Fitting a nanobody to a thioredoxin surface

The surface this nanobody covers on Tritrichomonas foetus thioredoxin runs from a helix across neighbouring strands to loops at its edges, mixing hydrophobic side chains with charged ones. Every structure and outcome described here comes from a model's prediction, and none from an experiment.

Target sequence: MNLDNFIDFNENKEKITEKIKSTNGLVVVDFMSPTCSDCRRLAAGLPSVVKAHPDVLFLAVDVSKVETARDDWDIQHIPDVRFYKGSAEHIATIVEGLANQVEEKIRELK

Starting nanobody: QVQLQESGGGLVQPGGSLRLSCAASGTDISLNYMGWYRQAPGKERELVASILFISATDYAESVEGRFTISRDNVKNTLYLQMNSLKPEDTAMYYCRDESSGSWGQGTQVTVSS

The predicted pose of the binder on its target:
């Protein structure tokens, strides 16, 4: 099983940004919490998307473990999924969405 | 077809430990949203522990600090390590793959003096 393209990346904004900039291709960052029901709903479908897109890097950031994340990233509601390609500025965001919406956006941005 | 098979239940004295296993087939559970539930006689089935992705875990208040959910991706198996067991932990324990909605058949845990 290939899990190389998915990382629990509970790091600060500086390290997340470095990871984004150093990655060739699309990076999808999921700001989430395991206690959030909408996050669990997204998580139920997200594994199949990860497996279908091995050329996309997925980072999961648990905002309950990274206490500065909500302020640093201006997060109002979770799950907050952001899309990046070679730059610190996101090129799309899906808030409180489902896995099929995330996959549709991936196909659009590739 | 997702199939989940629990094991590791049994009779244990208060303060004891058990490790439950949930062997999965028909799906790779390595990133799946997985949960352990329990149901005591006459009570509703309740979520005890959950794991999202690699290590994003959550626990019911009654078991936090005593129970640990984990998985072994090589064996495609979910675990529940139960320490400091109490009589009130007595229940049938079920694993669930939340991604597919599939349930195991359950394994009985009995904590008795």
């Amino acid at each position: 099983m290939n899990l190389d393209n998915f990382i629990d990346f509970n790091e600060n904004k500086e390290k997340i940004t470095e990871k984004i900039k150093s990655t060739n291709g699309l990076v999808v960052v999921d700001f989430m919490s395991p206690t959030c029901s909408d996050c669990r709903r997204l998580a139920a479908g997200l594994p199949s998307v990860v497996k279908a897109h091995p050329d996309v890097l997925f980072l999961a950031v648990d905002v309950s473990k990274v206490e500065t994340a909500r302020d640093d990233w201006d997060i109002q509601h979770i799950p907050d999924v952001r899309f990046y390609k070679g730059s610190a500025e996101h090129i799309a965001t899906i808030v409180e969405g489902l896995a099929n919406q995330v996959e549709e956006k991936i196909r659009e941005l590739k | 077809q997702v199939q989940l098979q629990e094991s590791g239940g049994g009779l244990v004295q208060p303060g004891g430990s058990l490790r439950l296993s949930c062997a999965a087939s028909g799906t790779d559970i390595s990133l799946n949203y997985m949960g352990w539930y329990r149901q005591a006689p006459g009570k509703e089935r309740e979520l005890v522990a959950s794991i999202l992705f690699i290590s994003a875990t959550d626990y019911a208040e009654s078991v936090e600090g005593r129970f640990t959910i984990s998985r072994d991706n090589v064996k495609n198996t979910l675990y529940l390590q139960m320490n400091s067991l109490k009589p009130e932990d007595t229940a049938m324990y079920y694993c669930r793959d939340e991604s597919s909605g599939s349930w195991g058949q359950g394994t009985q845990v009995t904590v008795s003096s």

Residues are numbered sequentially along each chain, without an antibody numbering scheme. All substitutions are in the binder's recognition loops, CDR1 to CDR3. Each design is made from and compared with the reference, the best design so far, beginning with the starting nanobody.

What does Leu31→Asp do in CDR1, where the leucine rests against the target's Leu3, Phe6, Pro47 and Val50? Prediction: The substitution is predicted to destabilize the complex severely. No reliable binding pose emerges, probably because burying a charge among hydrophobic side chains is costly.

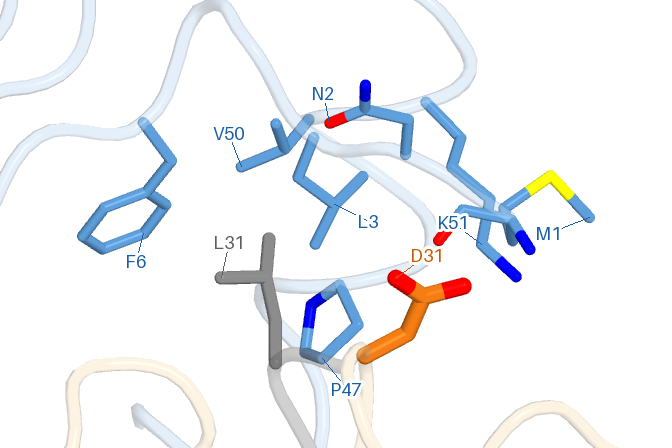
Leu31→Asp, with the old side chain gray, the new one orange, and target residues including Leu3, Phe6, Pro47 and Val50 blue. The close-ups each come from a single predicted structure, whose polar contacts are dashed; the discussion ignores those that don't recur across predictions.

How does Ile54→Phe fare in CDR2, where the isoleucine lies against target Asp8? Prediction: Predicted affinity decreases sharply, and the binder's placement becomes uncertain. A broad, rigid ring may fit poorly beside this acidic residue.

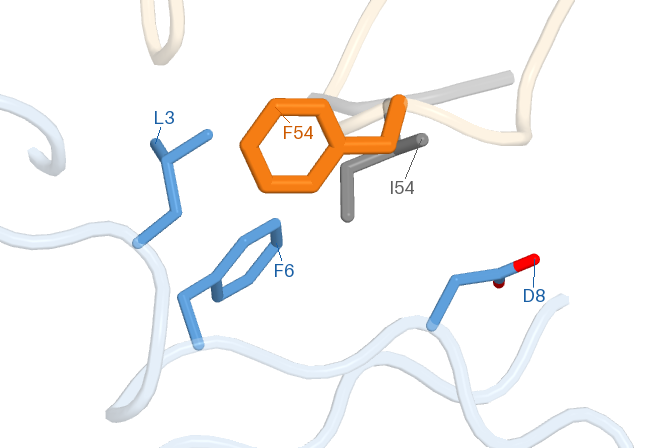
Ile54→Phe beside target Leu3, Phe6 and Asp8.

Binder Asp28 touches target Met1, and its backbone hydrogen-bonds to target Lys51. What follows from Asp28→Phe? Prediction: Predicted affinity decreases, with no dependable pose. A small acidic side chain may suit the lysine's neighbourhood better than a hydrophobic ring.

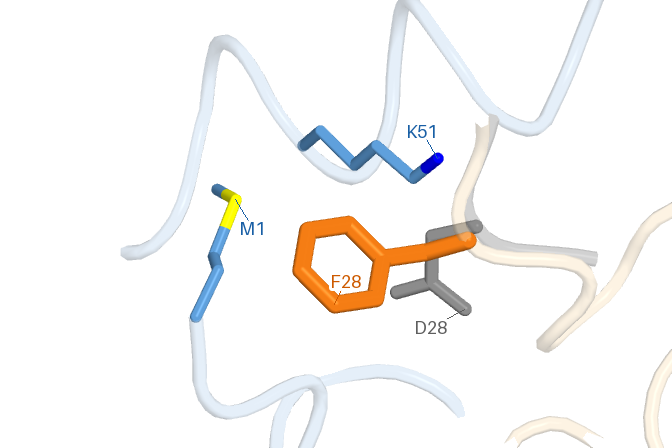
Asp28→Phe with target Met1 and Lys51.

Binder Thr57 grazes target Pro34, while Ser99 in CDR3 hydrogen-bonds to the backbone of target Ala44. What if Thr57→Trp and Ser99→Glu come together? Prediction: The pair is predicted to destabilize the complex greatly. No clear pose remains. Added bulk, added charge or a lost hydrogen bond could each be responsible.

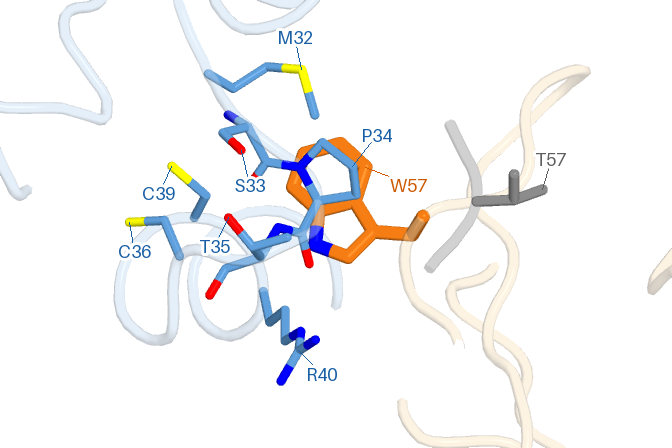
Thr57→Trp, with the variant laid onto the earlier design's pose, near target Pro34, Thr35 and Arg40.

What does Leu31→Val change at the patch formed by target Leu3, Phe6, Pro47 and Val50? Prediction: Predicted affinity stays about level, so the reference stands. Valine keeps these contacts except Val50, while binder Asn32 gains a hydrogen bond to target Lys51 and binder Tyr33 meets target Ala43. The patch seems to tolerate a smaller side chain that is still hydrophobic.

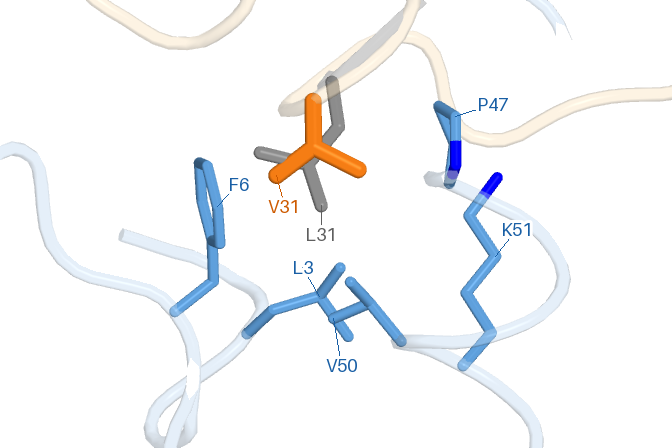
Leu31→Val among target Leu3, Phe6, Pro47, Val50 and Lys51.

Binder Asn32 only brushes target Pro47 and Lys51. What is the effect of Asn32→Asp? Prediction: Predicted affinity increases, and this design becomes the reference. Aspartate touches the same residues just as lightly, so the contacts do not explain the gain.

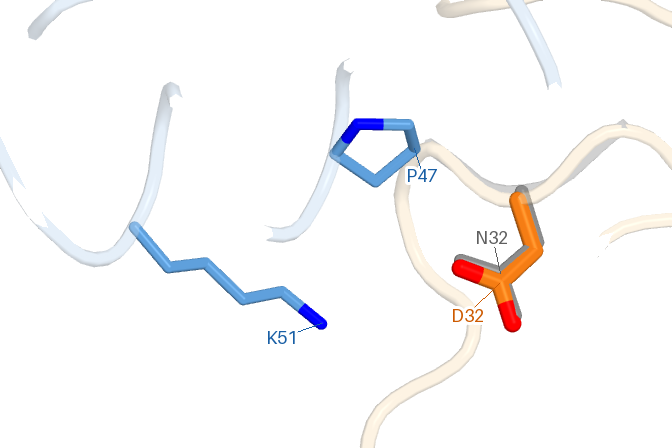
Asn32→Asp beside target Pro47 and Lys51.

Binder Leu31 covers the hydrophobic patch, and binder Tyr33 lies against target Arg40 and Ala44, hydrogen-bonding to the arginine. How do Leu31→Gly and Tyr33→His fare together? Prediction: Predicted affinity decreases steeply, and the binder has no well-defined position. Both substitutions remove packing surface, a plausible cause, although their effects cannot be separated.

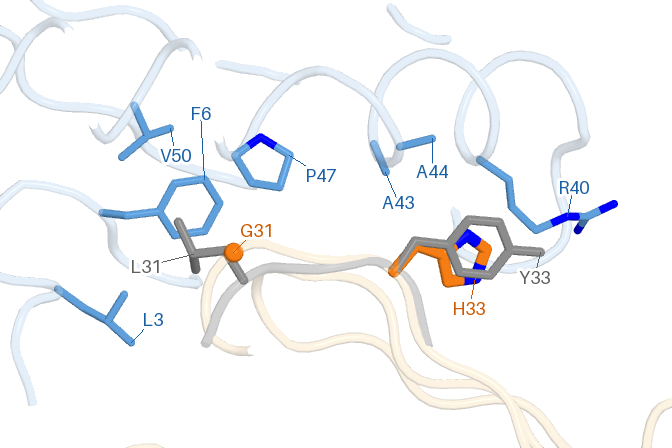
Leu31→Gly and Tyr33→His, with the variant laid onto the earlier design's pose, near target Phe6, Arg40, Ala44 and Pro47.

Binder Phe53 occupies a pocket lined by target Phe6, Met32, Ala43, Leu46 and Ala60. What happens when Phe53→Ile accompanies Tyr33→Trp, at the position facing target Arg40 and Ala44? Prediction: This combination is predicted to destabilize the complex strongly. No convincing pose appears. Isoleucine may underfill the pocket, tryptophan may crowd the helix, or both.

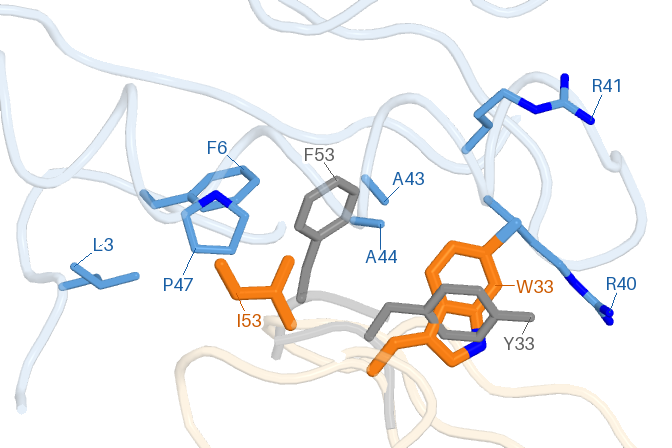
Phe53→Ile and Tyr33→Trp with target Phe6, Arg40, Ala43 and Ala44.

In the current reference, binder Ile54 contacts target Leu3, Phe6 and Asp8. What does Ile54→Arg do? Prediction: It is predicted to stabilize the complex and is carried forward. Arginine hydrogen-bonds to the backbones of target Leu3 and Phe6, and lies against Asp8 while bonding to it through its own backbone. Its long, flexible side chain probably brings hydrogen-bond donors to a place where isoleucine offers none.

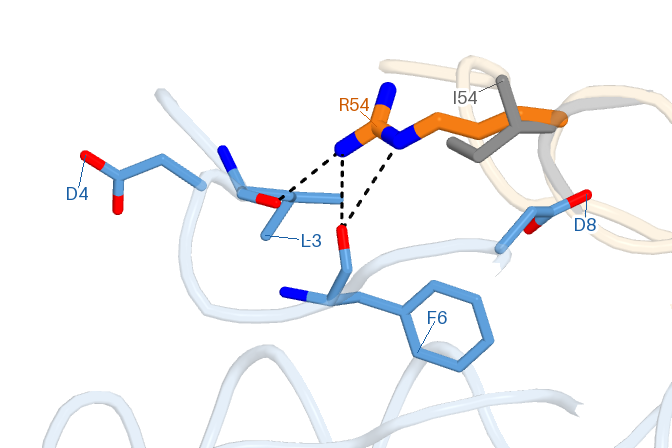
Ile54→Arg beside target Leu3, Asp4, Phe6 and Asp8.

How does Phe53→Leu fare alone in the pocket of target Phe6, Met32, Ala43, Leu46 and Ala60? Prediction: There is a large decrease in predicted affinity. Leucine reaches only Phe6 and Met32. Binder Arg54 gains contact with target Phe6 but loses its backbone hydrogen bond to Asp8. Hydrophobicity alone seems insufficient without the reach of an aromatic ring.

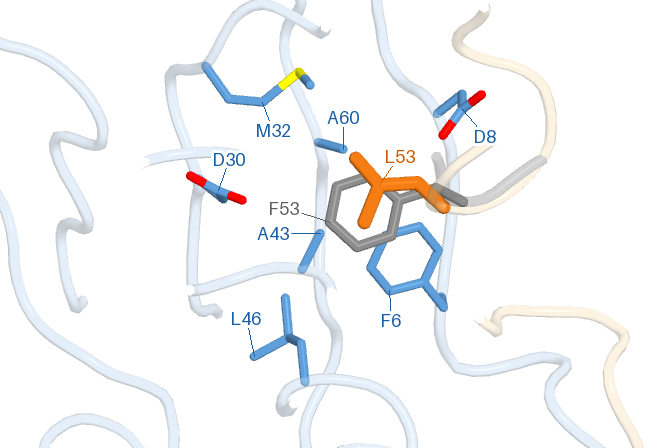
Phe53→Leu among target Phe6, Met32, Ala43, Leu46 and Ala60.

Binder Asp32 skims target Pro47 and Lys51, while binder Ser99 touches target Ala44 and bonds to its backbone. What comes of Asp32→Asn with Ser99→Ile? Prediction: Together they are predicted to destabilize the complex severely, leaving the pose unresolved. One reverses an earlier gain and the other removes a hydrogen-bonding hydroxyl, so both may contribute.

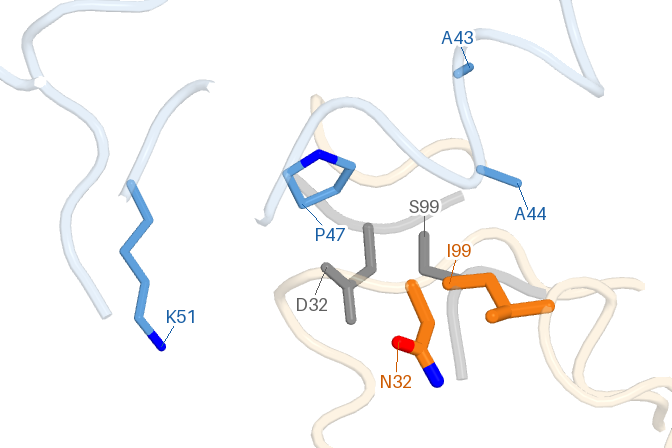
Asp32→Asn and Ser99→Ile with target Ala43, Ala44, Pro47 and Lys51.

What about Asp32→Ile, near target Pro47 and Lys51, combined with Arg54→Pro, where the arginine bonds to target Leu3, Phe6 and Asp8? Prediction: Predicted affinity decreases greatly, and no trustworthy pose is found. Proline cannot donate hydrogen bonds and may distort the loop, but the isoleucine could share the blame.

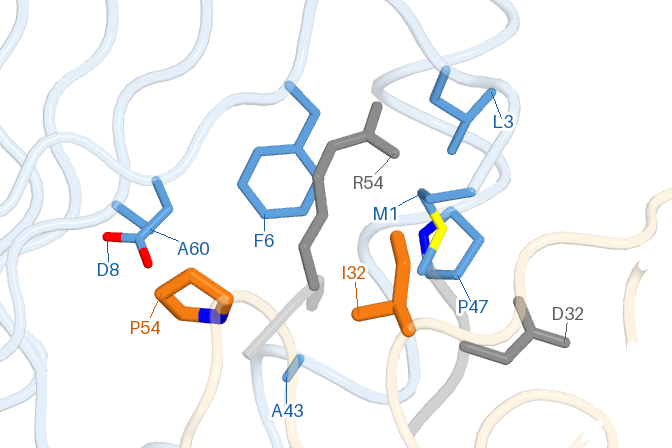
Asp32→Ile and Arg54→Pro near target Leu3, Phe6, Asp8 and Pro47.

How does the pocket of target Phe6, Met32, Ala43, Leu46 and Ala60 respond to Phe53→Tyr? Prediction: Predicted affinity increases, making this the new reference. Tyrosine keeps all those contacts and adds a hydrogen bond to target Asp30, while binder Tyr33 gains contact with target Ala43. The likely advantage is a ring that fills the pocket and also offers a hydroxyl to its polar residue.

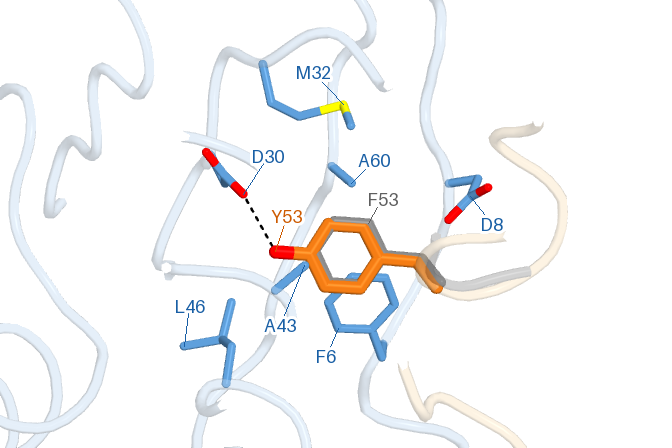
Phe53→Tyr among target Phe6, Asp30, Met32, Ala43, Leu46 and Ala60.

Binder Leu31 still meets target Leu3, Phe6, Pro47 and Val50, and binder Asp32 lightly touches Pro47 and Lys51. What do Leu31→Ile and Asp32→Tyr do together? Prediction: They are predicted to destabilize the complex strongly. Isoleucine makes no consistent contact, while tyrosine lies against target Leu3 and Pro47 and bonds to the Leu3 backbone. The backbone of binder Ser55 gains a hydrogen bond to target Lys65. The bulky tyrosine may displace its neighbour from the patch, though this design isolates neither substitution.

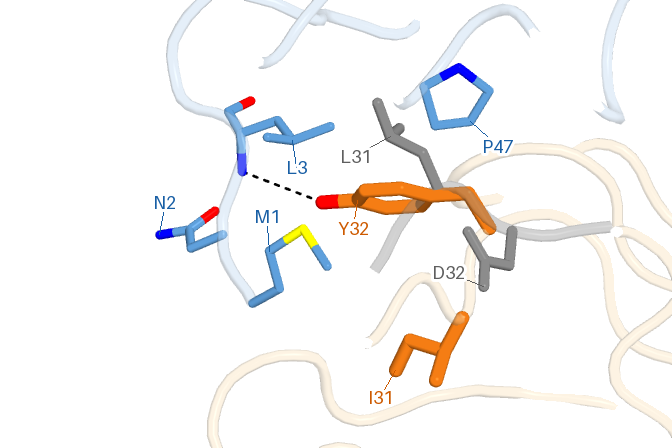
Leu31→Ile and Asp32→Tyr, with the old binder laid onto the new pose, near target Met1, Asn2, Leu3 and Pro47.

What is the effect of Arg54→Ser, where the arginine hydrogen-bonds to target Leu3, Phe6 and Asp8? Prediction: Predicted affinity decreases sharply, and the binder cannot be placed reliably. Serine is polar but probably too short to reach the target's backbone or replace the lost packing.

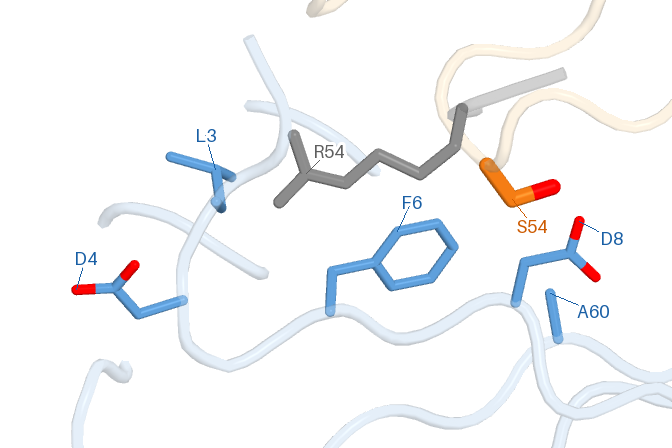
Arg54→Ser beside target Leu3, Phe6 and Asp8.

Binder Leu52 rests on target Arg40 and Ala43. What if Leu52→Ile accompanies Leu31→Ile, at the patch of target Leu3, Phe6, Pro47 and Val50? Prediction: The pair is predicted to stabilize the complex, and both substitutions enter the reference. Binder Ile31 keeps the whole patch, Ile52 contacts target Met32, Pro34 and Ala43, and binder Thr27 gains a hydrogen bond to target Lys51. Branching closer to the backbone may improve the fit, but neither substitution can take the credit alone.

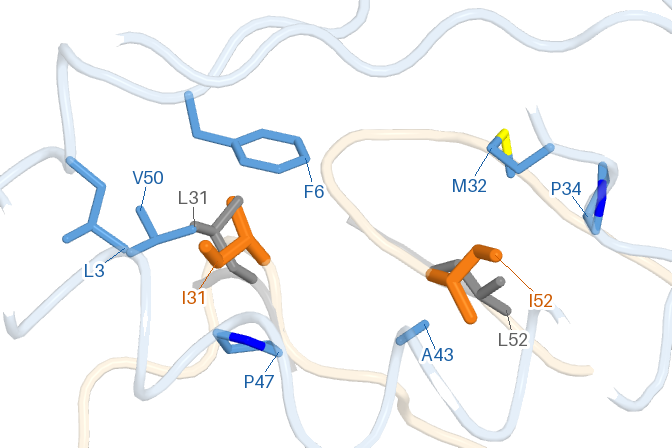
Leu31→Ile and Leu52→Ile with target Leu3, Phe6, Met32, Pro34, Ala43, Pro47 and Val50.

In this reference, binder Asp32 forms a salt bridge with target Lys51. What does Asp32→Ser do? Prediction: Predicted affinity is essentially unchanged, and the reference keeps aspartate. Serine merely grazes target Pro47. Binder Thr27 and Asp28 lose their hydrogen bonds to target Lys51, and binder Tyr33 loses contact with target Ala43. The bonds to the lysine apparently add little, perhaps because water competes for them.

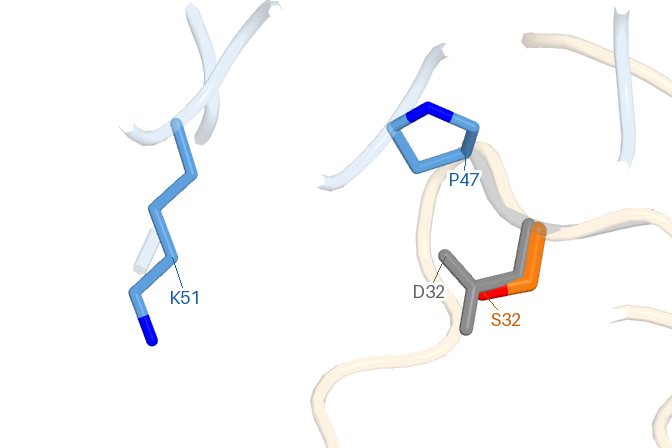
Asp32→Ser beside target Pro47 and Lys51.

How does Thr57→Tyr fare, where the threonine makes only glancing contact with target Pro34? Prediction: Predicted affinity holds roughly steady, and the substitution is not kept. Tyrosine touches Pro34 just as faintly. Binder Ile52 gains contact with target Arg40 and binder Ser55 a backbone hydrogen bond to target Lys65, while binder Asp58 loses target Thr35. The ring seems to find little to engage.

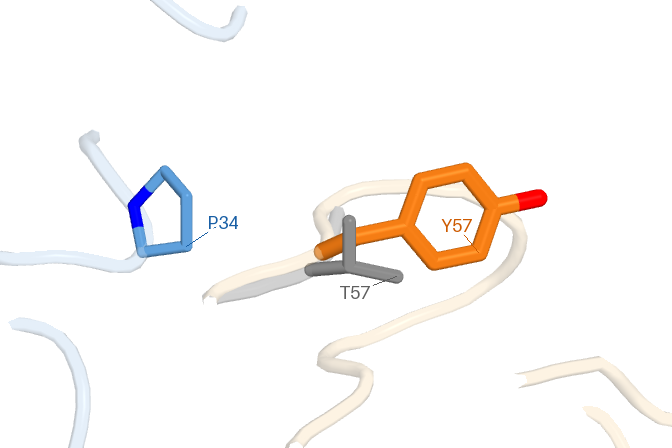
Thr57→Tyr beside target Pro34.

The best design overall carries Leu31→Ile, Asn32→Asp, Leu52→Ile, Phe53→Tyr and Ile54→Arg. Its predicted affinity is far higher than that of the starting nanobody, and its interface is modelled with confidence.

Final nanobody: QVQLQESGGGLVQPGGSLRLSCAASGTDISIDYMGWYRQAPGKERELVASIIYRSATDYAESVEGRFTISRDNVKNTLYLQMNSLKPEDTAMYYCRDESSGSWGQGTQVTVSS

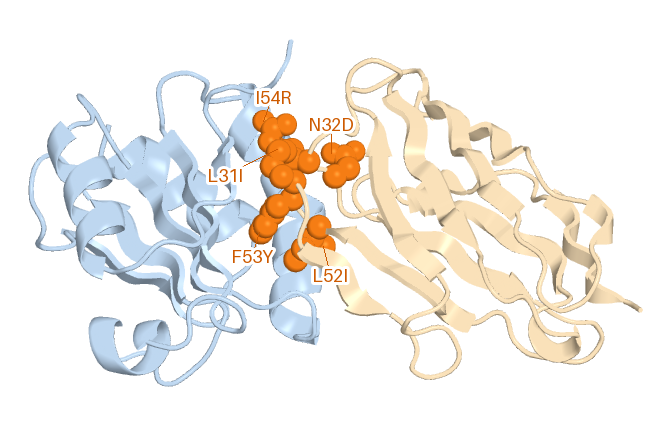
The whole final complex, with the target pale blue, the binder pale orange, and side chains that differ from the start as orange spheres.

The predictions favor an interface carried by binder positions 31, 53 and 54. Position 31 suits a branched hydrophobic side chain against target Leu3, Phe6, Pro47 and Val50. Position 53 calls for an aromatic ring, preferably tyrosine, which also reaches target Asp30. At position 54, arginine does best of the residues tried, bonding to the target's backbone beside Asp8.

Around this core, the predictions favor aspartate over asparagine at binder position 32, with serine about as good as aspartate, and accept threonine or tyrosine at 57. Binder Ile52 is supported only in company with Ile31. Binder Tyr33 and Ser99 are sensible to keep, although they are changed only in paired substitutions. The choices to avoid, as modelled, are aspartate at 31, leucine in place of the ring at 53, phenylalanine or serine at 54, and phenylalanine at 28.